Target, an exonuclease domain-containing protein from Rhodobacterales: MIQPVFIDFEASSLSPVSWPIEAGLAWLDERKVVVESRLIRPRPEWPEDDWNPASEEVHGISRSDLDDAATADDVASWLWETVAGRQLVSDAPEFDQRWLDRLLDRSGPQIDDFDRVVWQAFSDCGEVKAGRLHRVYEKRMNRPIRHRAGDDAACLCHAWLAGVGK

Starting design, a 78-residue minibinder: SRELEYLLYFVLDFFREMKEKTFKFVLKIFPGDEPTEESNKAAEKFQKINEILDKQKKEFIKKIRELLEIDKEYKKKN

Predicted complex (target, then binder):
Amino acid sequence: MIQPVFIDFEASSLSPVSWPIEAGLAWLDERKVVVESRLIRPRPEWPEDDWNPASEEVHGISRSDLDDAATADDVASWLWETVAGRQLVSDAPEFDQRWLDRLLDRSGPQIDDFDRVVWQAFSDCGEVKAGRLHRVYEKRMNRPIRHRAGDDAACLCHAWLAGVGK
Amino acid sequence: SRELEYLLYFVLDFFREMKEKTFKFVLKIFPGDEPTEESNKAAEKFQKINEILDKQKKEFIKKIRELLEIDKEYKKKN
Repeated sequence: MIQPVFIDFEASSLSPVSWPIEAGLAWLDERKVVVESRLIRPRPEWPEDDWNPASEEVHGISRSDLDDAATADDVASWLWETVAGRQLVSDAPEFDQRWLDRLLDRSGPQIDDFDRVVWQAFSDCGEVKAGRLHRVYEKRMNRPIRHRAGDDAACLCHAWLAGVGK
Repeated sequence: SRELEYLLYFVLDFFREMKEKTFKFVLKIFPGDEPTEESNKAAEKFQKINEILDKQKKEFIKKIRELLEIDKEYKKKN
């Protein structure tokens, strides 16, 4: 079974022209959840006026926090090296795909939907392993969204681990 | 624009909560790993409800984004 890498972004806003401000990655190393994240110094061509105070209230990252962050190119390199060709998975690929592509400055690898991946992994010849799915969604329900990319990616990975079992 | 952004976050939270609550009512009673006829039927119902919720979420997000774009153009003119 290919091990997925769970990905999440925080962004300037939820608008169609929004840009990523934080990337988070989480995966299993044997049975341990590993989490890495980076703030992103925006590319000069990303529209500054998209910065939305409502989104800032949600994620708690100030615009000035990004001034000392790693460049978008450095974060893109880190992401490529860390993912290392594994399957990317997100609970909101309709947003995260666009932010990934903007970070990479090109079409990135496809981000698969968390629910689809979990259901596919825990089904065998059309028979669904309901107990594994129950543990996945119970774990998700018990871990609140914190709106920080590393923490939110880690929540997906912990839910995945609960489904995989021991 | 600010109010529309909050509405987007609200919509995302709403659909996430609805999916989790649907799971709670449909799948919670089947904690074992072994499939049964009853658990497979419950899983099918959950999957169908998930598909509907995902479709509705995408439609709401699209409409709210269209409103955000109109709001930006209105503010630029005024």

The binder laid two helices and their connecting loop across an extended site. At one end, the target offered nonpolar L14, P16 and F95 beside polar N52 and S55. At the other, it presented W119, L133 and Y137, bordered by the positive charges of R132 and R135. Variants were ranked against the best design so far, called the parent. All structures and binding outcomes were computed predictions, and none was measured.

In step 1, the predicted effect of L8K with Y9V on binding was strongly unfavorable. In the parent, both first-helix residues rested against target L14, and Y9 also touched target V58 and hydrogen-bonded to S55. The variant could not be placed reliably. A charge beside a nonpolar patch, a much smaller side chain at position 9, or both may have been responsible.

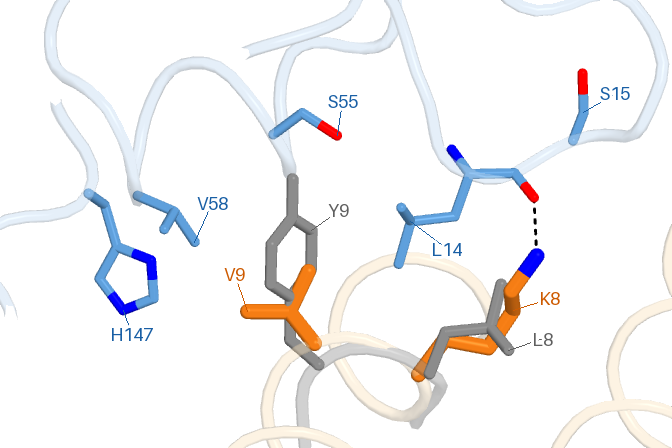
L8K and Y9V near target L14, S55 and V58, with old side chains in gray, new ones in orange and target residues in blue. Only one of the repeated predictions is pictured each time, with dashes for its possible hydrogen bonds; the description keeps to bonds found in a majority of the models.

Given K28L and F30V in step 2, predicted binding stayed level. Position 28, late in the first helix, kept only a glancing contact with target H134. In the loop, V30 grazed target A130 and lacked the backbone hydrogen bond from F30 to target G131. Neither original contact appeared essential, and the parent was retained.

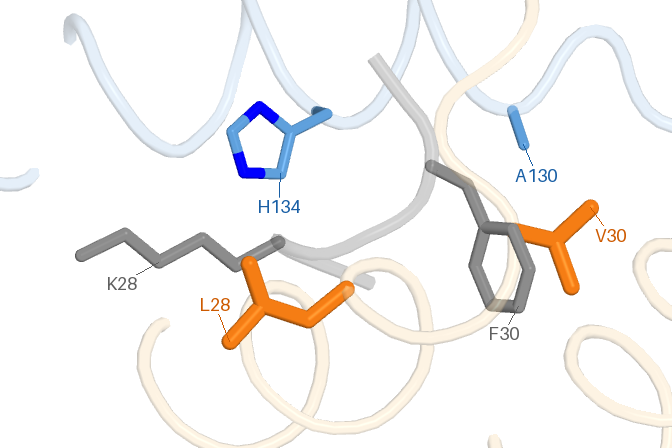
K28L and F30V beside target A130 and H134.

Step 3, R2L with N50V, was judged neutral for modelled binding. Early in the first helix, position 2 traded a salt bridge to target E57 for packing against P53 and A54, perhaps an even exchange. Position 50, in the second helix, made no lasting target contact in either form, and binder F30 lost its backbone hydrogen bond. Neither swap was kept.

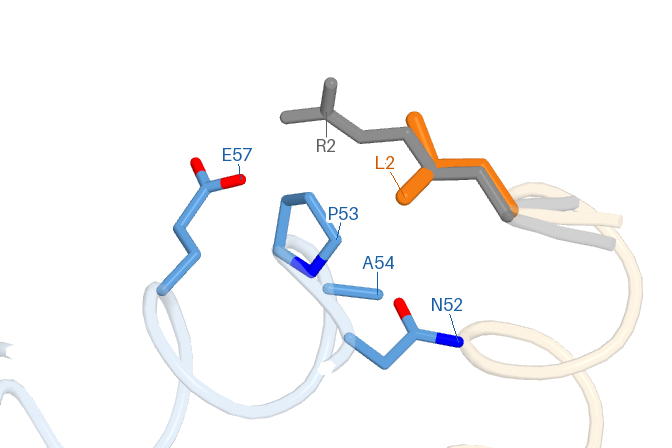
R2L beside target P53, A54 and E57.

The F46G and K72L swaps of step 4 seemed to do little to predicted binding, and the parent stood. Both lay in the second helix. Glycine removed a contact with target W119, and leucine gave up faint contacts with target S15, V17 and D50. Binder L27 newly reached target A130, which may have offset these losses.

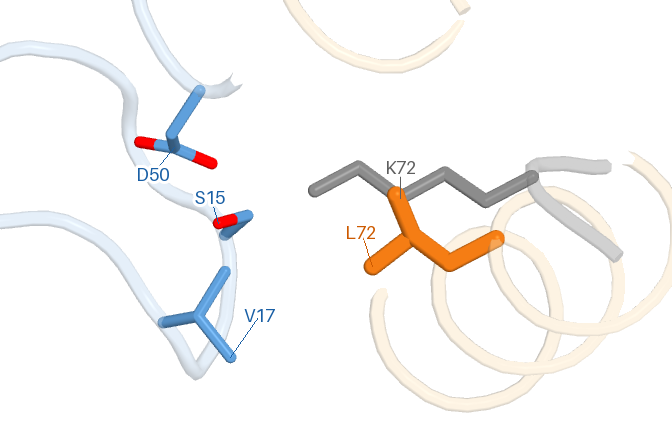
K72L with target S15, V17 and D50.

In step 5, E5N with L68M was predicted to enhance affinity greatly over the parent. In the first helix, N5 no longer packed against target L14 but preserved the hydrogen bonds to its backbone and to target S55, now without a charge. In the second helix, M68 reached target S15, where leucine had made no steady contact. Binder R65 gained a hydrogen bond to the backbone of that serine, while R2 lost its salt bridge and K28 its packing. A neutral amide and a longer nonpolar side chain could each have helped, and both were carried forward.

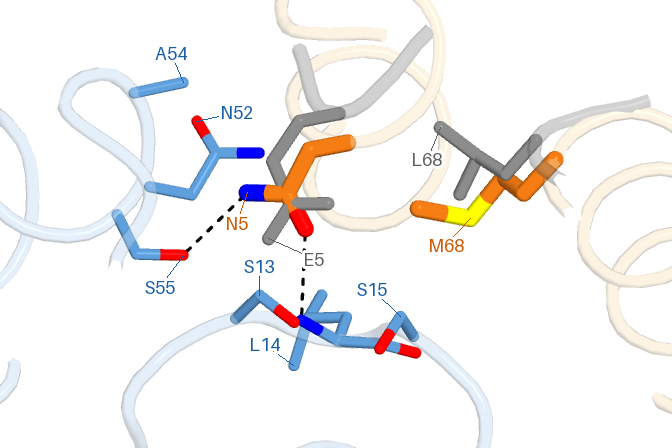
E5N and L68M among target S13, L14, S15, N52 and S55.

Step 6 combined Y6K, K24Y and R65E, and amounted to a predicted upgrade to binding. In the first helix, K6 settled against target A54, which tyrosine had only brushed. Y24 spread across target H134, Y137, E138 and M141, where lysine had met only M141. In the second helix, E65 gave up hydrogen bonds to the target backbone and contact with F95, but stayed against P16 and formed a salt bridge with R98. Broader packing and complementary charge were both plausible causes. This variant became the parent.

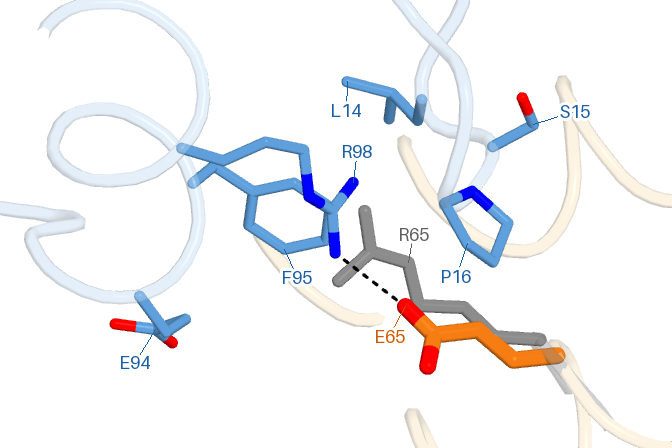
R65E near target P16, F95 and R98.

For K19N, E20P and P31Q in step 7, the computed effect on binding was strongly unfavorable. In the parent, K19 and E20 formed salt bridges with target D115 and R140, respectively, while loop residue P31 hardly met the target. No reliable complex emerged for the variant. Both charges were gone, and proline, which lacks a backbone amide hydrogen, may have distorted the first helix.

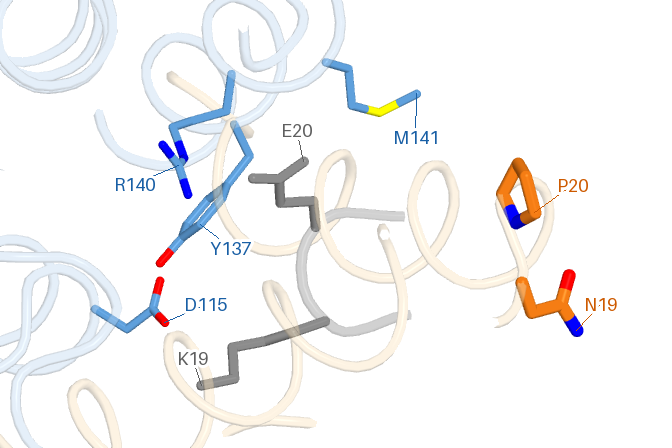
K19N and E20P, overlaid on the parent's pose, near target D115 and R140.

With N5S and D33E in step 8, predicted binding dropped sharply. S5 hydrogen-bonded to target N52 but lost asparagine's packing and its bonds to target L14 and S55, and binder K6 left target A54. In the loop, E33 retained the salt bridges to target R132 and R135. The contacts pointed toward serine being too short, although the swaps were not separated.

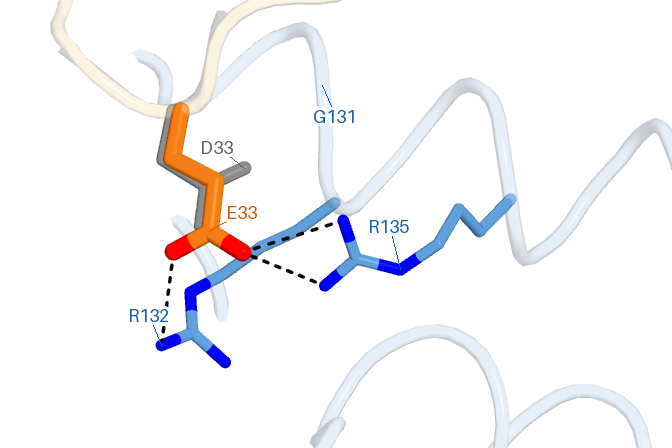
D33E beside target R132 and R135.

Step 9, L8Y with K57R, was judged a loss for modelled binding. Y8 extended from target L14 to S15 and F95, R57 in the second helix maintained the salt bridge to target E94, and binder F46 regained contact with target W119. These contacts did not explain the decline.

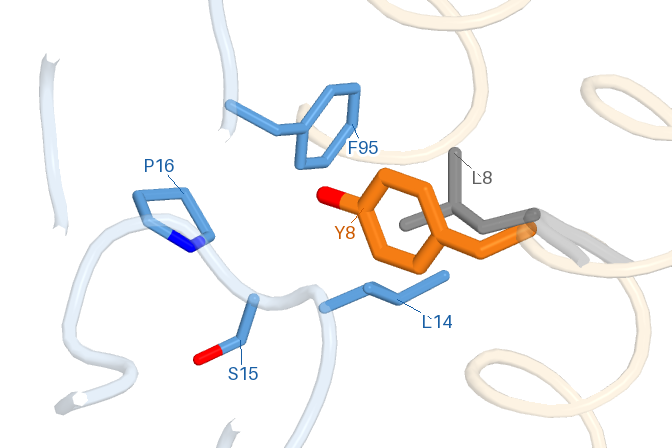
L8Y beside target L14, S15 and F95.

The E65W swap in step 10 seemed to leave predicted binding unchanged and was not kept. Tryptophan replaced the salt bridge to target R98 with packing across S15, P16, F95 and R98 and a hydrogen bond to the L14 backbone. Binder L27 meanwhile lost contact with target W119 and Y137. A broad ring could apparently stand in for the charge pair.

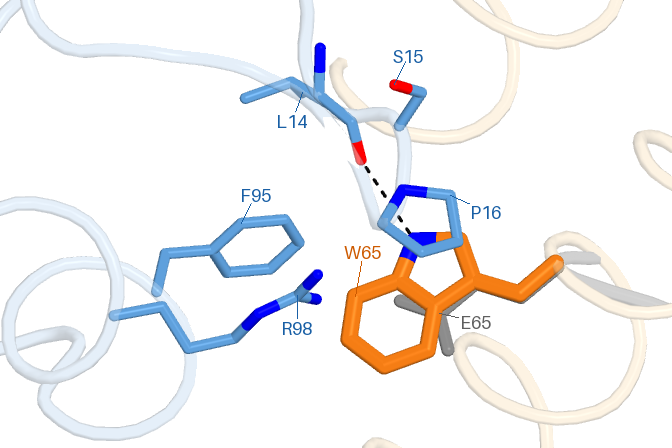
E65W against target L14, P16, F95 and R98.

In step 11, K28V, D33T and E65D together were predicted to reduce affinity. V28 lost the packing and backbone hydrogen bond to target H134, and T33 lost the salt bridges to target R132 and R135, whereas D65 still paired with target R98. Binder K21, Y24 and L27 also shed contacts. Removing the acid that faced the loop's neighboring target arginines was a plausible contributor.

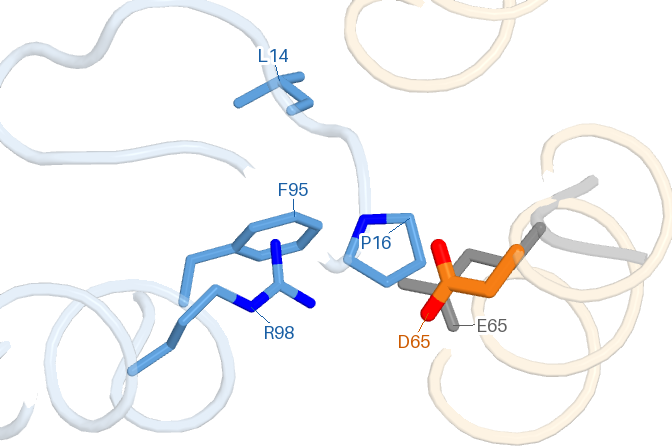
E65D near target P16 and R98.

N40K, K57R and M68T, the second-helix swaps of step 12, represented a predicted downgrade to binding. Position 40 exchanged a hydrogen bond to the target V128 backbone for a salt bridge to E127, and binder P35 slipped off V128. R57 kept its pairing with target E94, while the shorter T68 no longer reached target S15. The new charge pair apparently did not make up for the losses.

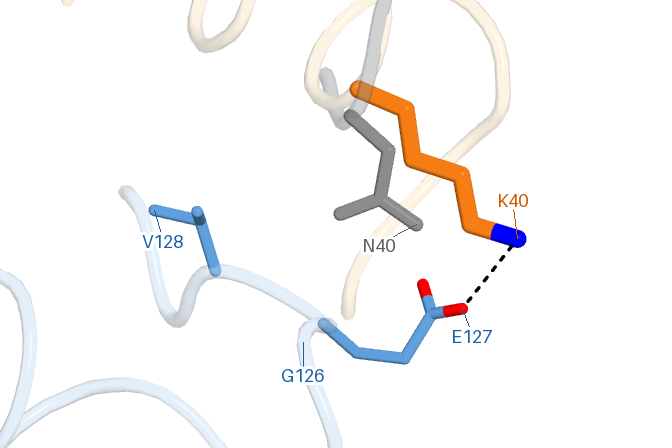
N40K beside target E127 and V128.

In step 13, the expected effect of N5Y, F30H and I61V on binding was strongly unfavorable. Y5 lay against target S13, S15 and N52 but lacked the hydrogen bonds to L14 and S55. H30 remained marginal, and V61, in the second helix, fell short of target F95. Binder K6 and F46 gained contacts while Y24 and L27 lost some. As in step 8, a large decline accompanied loss of the position 5 hydrogen bonds, suggesting that they mattered.

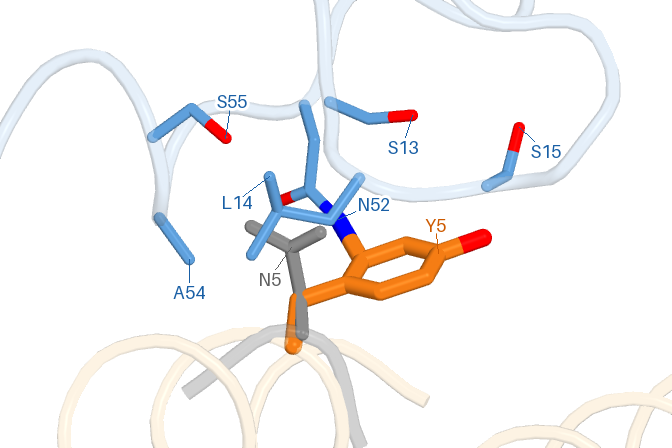
N5Y among target S13, L14, S15, N52 and S55.

Given L8M and E20I in step 14, predicted binding rose. The flexible M8 kept contact with target L14 and also reached F95. I20 gave up the salt bridge to target R140 but packed against both R140 and M141. Added nonpolar contact at either position may have helped, although reaching F95 had not sufficed for the variant containing Y8. Both swaps entered the parent.

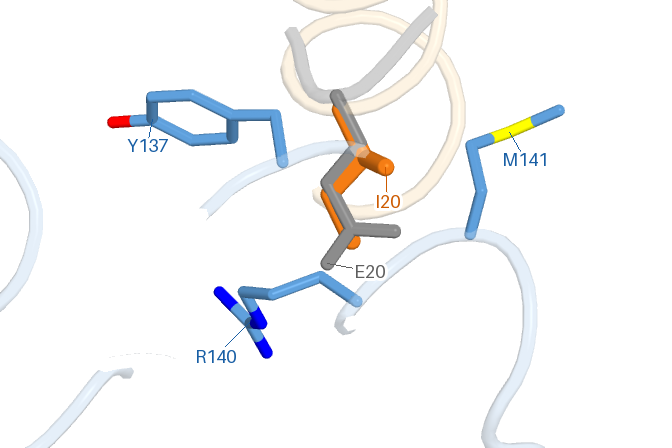
E20I beside target R140 and M141.

Step 15, R16F with F30I, counted as a loss for modelled binding. In the first helix, F16 relieved a close approach of like charges with target R140 and packed against R140 and I145. I30 touched target A130, as phenylalanine had. Binder Y9 and L27 lost contact with target H147 and A130, respectively, but the swapped positions themselves offered no clear explanation.

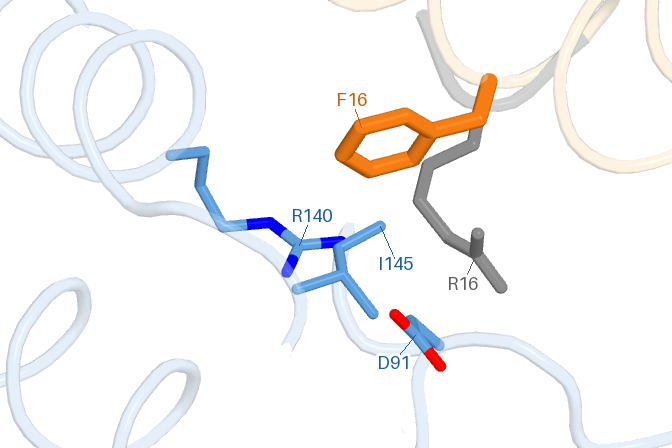
R16F near target R140 and I145.

The L27T swap of step 16 seemed to make no difference to predicted binding and was not adopted. Late in the first helix, threonine stayed against target W119, L133 and H134 but no longer reached A130 or Y137, and binder R2 and Y9 also lost contacts. New hydrogen bonds to target H134, from T27 and the binder Y24 backbone, may have compensated.

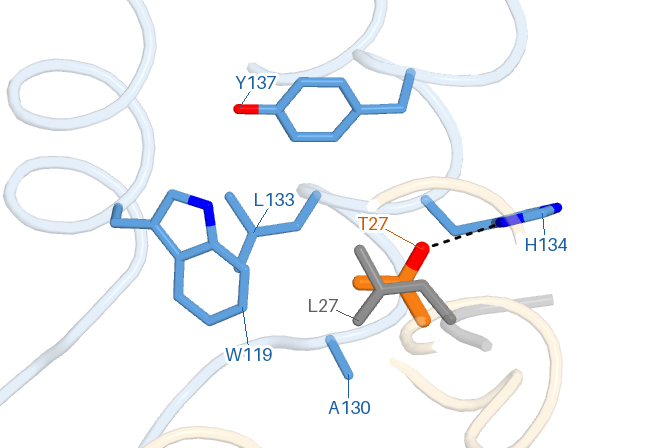
L27T among target W119, A130, L133, H134 and Y137.

In step 17, Y9I with F25W was predicted to preserve affinity, and the parent was retained. I9 lost the hydrogen bond to target S55 and the contact with H147, but packed against L14, A54 and V58. Farther along the first helix, position 25 lost contact with target M141, while binder I61 gained one with target E94. Nonpolar packing thus appeared adequate at position 9.

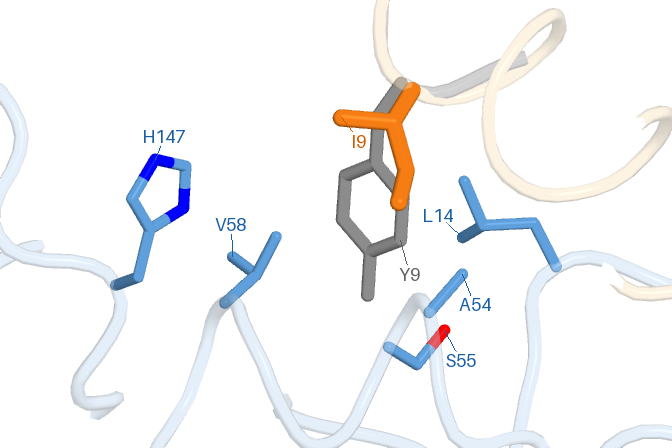
Y9I near target L14, A54, S55 and V58.

F46I alone, in step 18, amounted to a predicted upgrade to binding and was kept. F46 had no steady target contact in this parent, whereas I46 packed against target W119. The branched side chain probably fitted the indole ring better. Contact alone seemed an insufficient explanation, since losing the phenylalanine contact in step 4 had carried no evident cost.

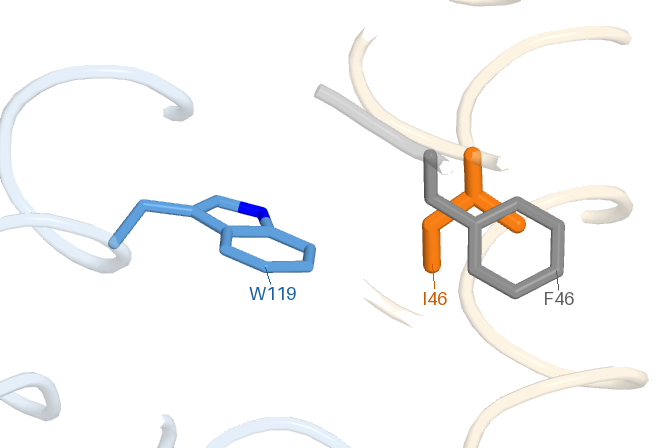
F46I beside target W119.

The best design carried E5N, Y6K, L8M, E20I, K24Y, F46I, R65E and L68M. It had a confidently modelled interface and ranked far above the start in predicted binding.

Final design: SRELNKLMYFVLDFFREMKIKTFYFVLKIFPGDEPTEESNKAAEKIQKINEILDKQKKEFIKKIEELMEIDKEYKKKN

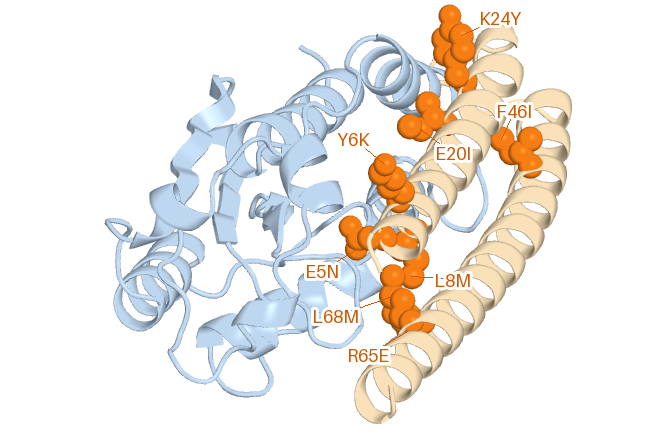
The final complex, with the target in pale blue, the binder in pale orange and side chains that differ from the start as orange spheres.

Overall, the predictions favored asparagine at binder position 5, hydrogen-bonded to target L14 and S55, together with packing from binder M8, Y9, L12, I61 and M68 around target L14, S15 and F95. Farther along, they favored binder I20 and the aromatic Y24 against the target helix bearing Y137 and M141, with binder F23, L27 and I46 around target W119. Only isoleucine at position 46 was isolated as a gain, as the other retained swaps came in groups. The favored charges were binder K19, D33, K57 and E65, facing target D115, the R132 and R135 pair, E94 and R98, respectively. Isoleucine at binder position 9, threonine at 27 and tryptophan at 65 were tolerated.

The predictions disfavored variants with serine or tyrosine at binder position 5, lysine or tyrosine at 8, phenylalanine at 16, proline within the first helix, no acid at 33, lysine at 40, or shortened side chains at 61 and 68, although each was assessed only alongside other swaps.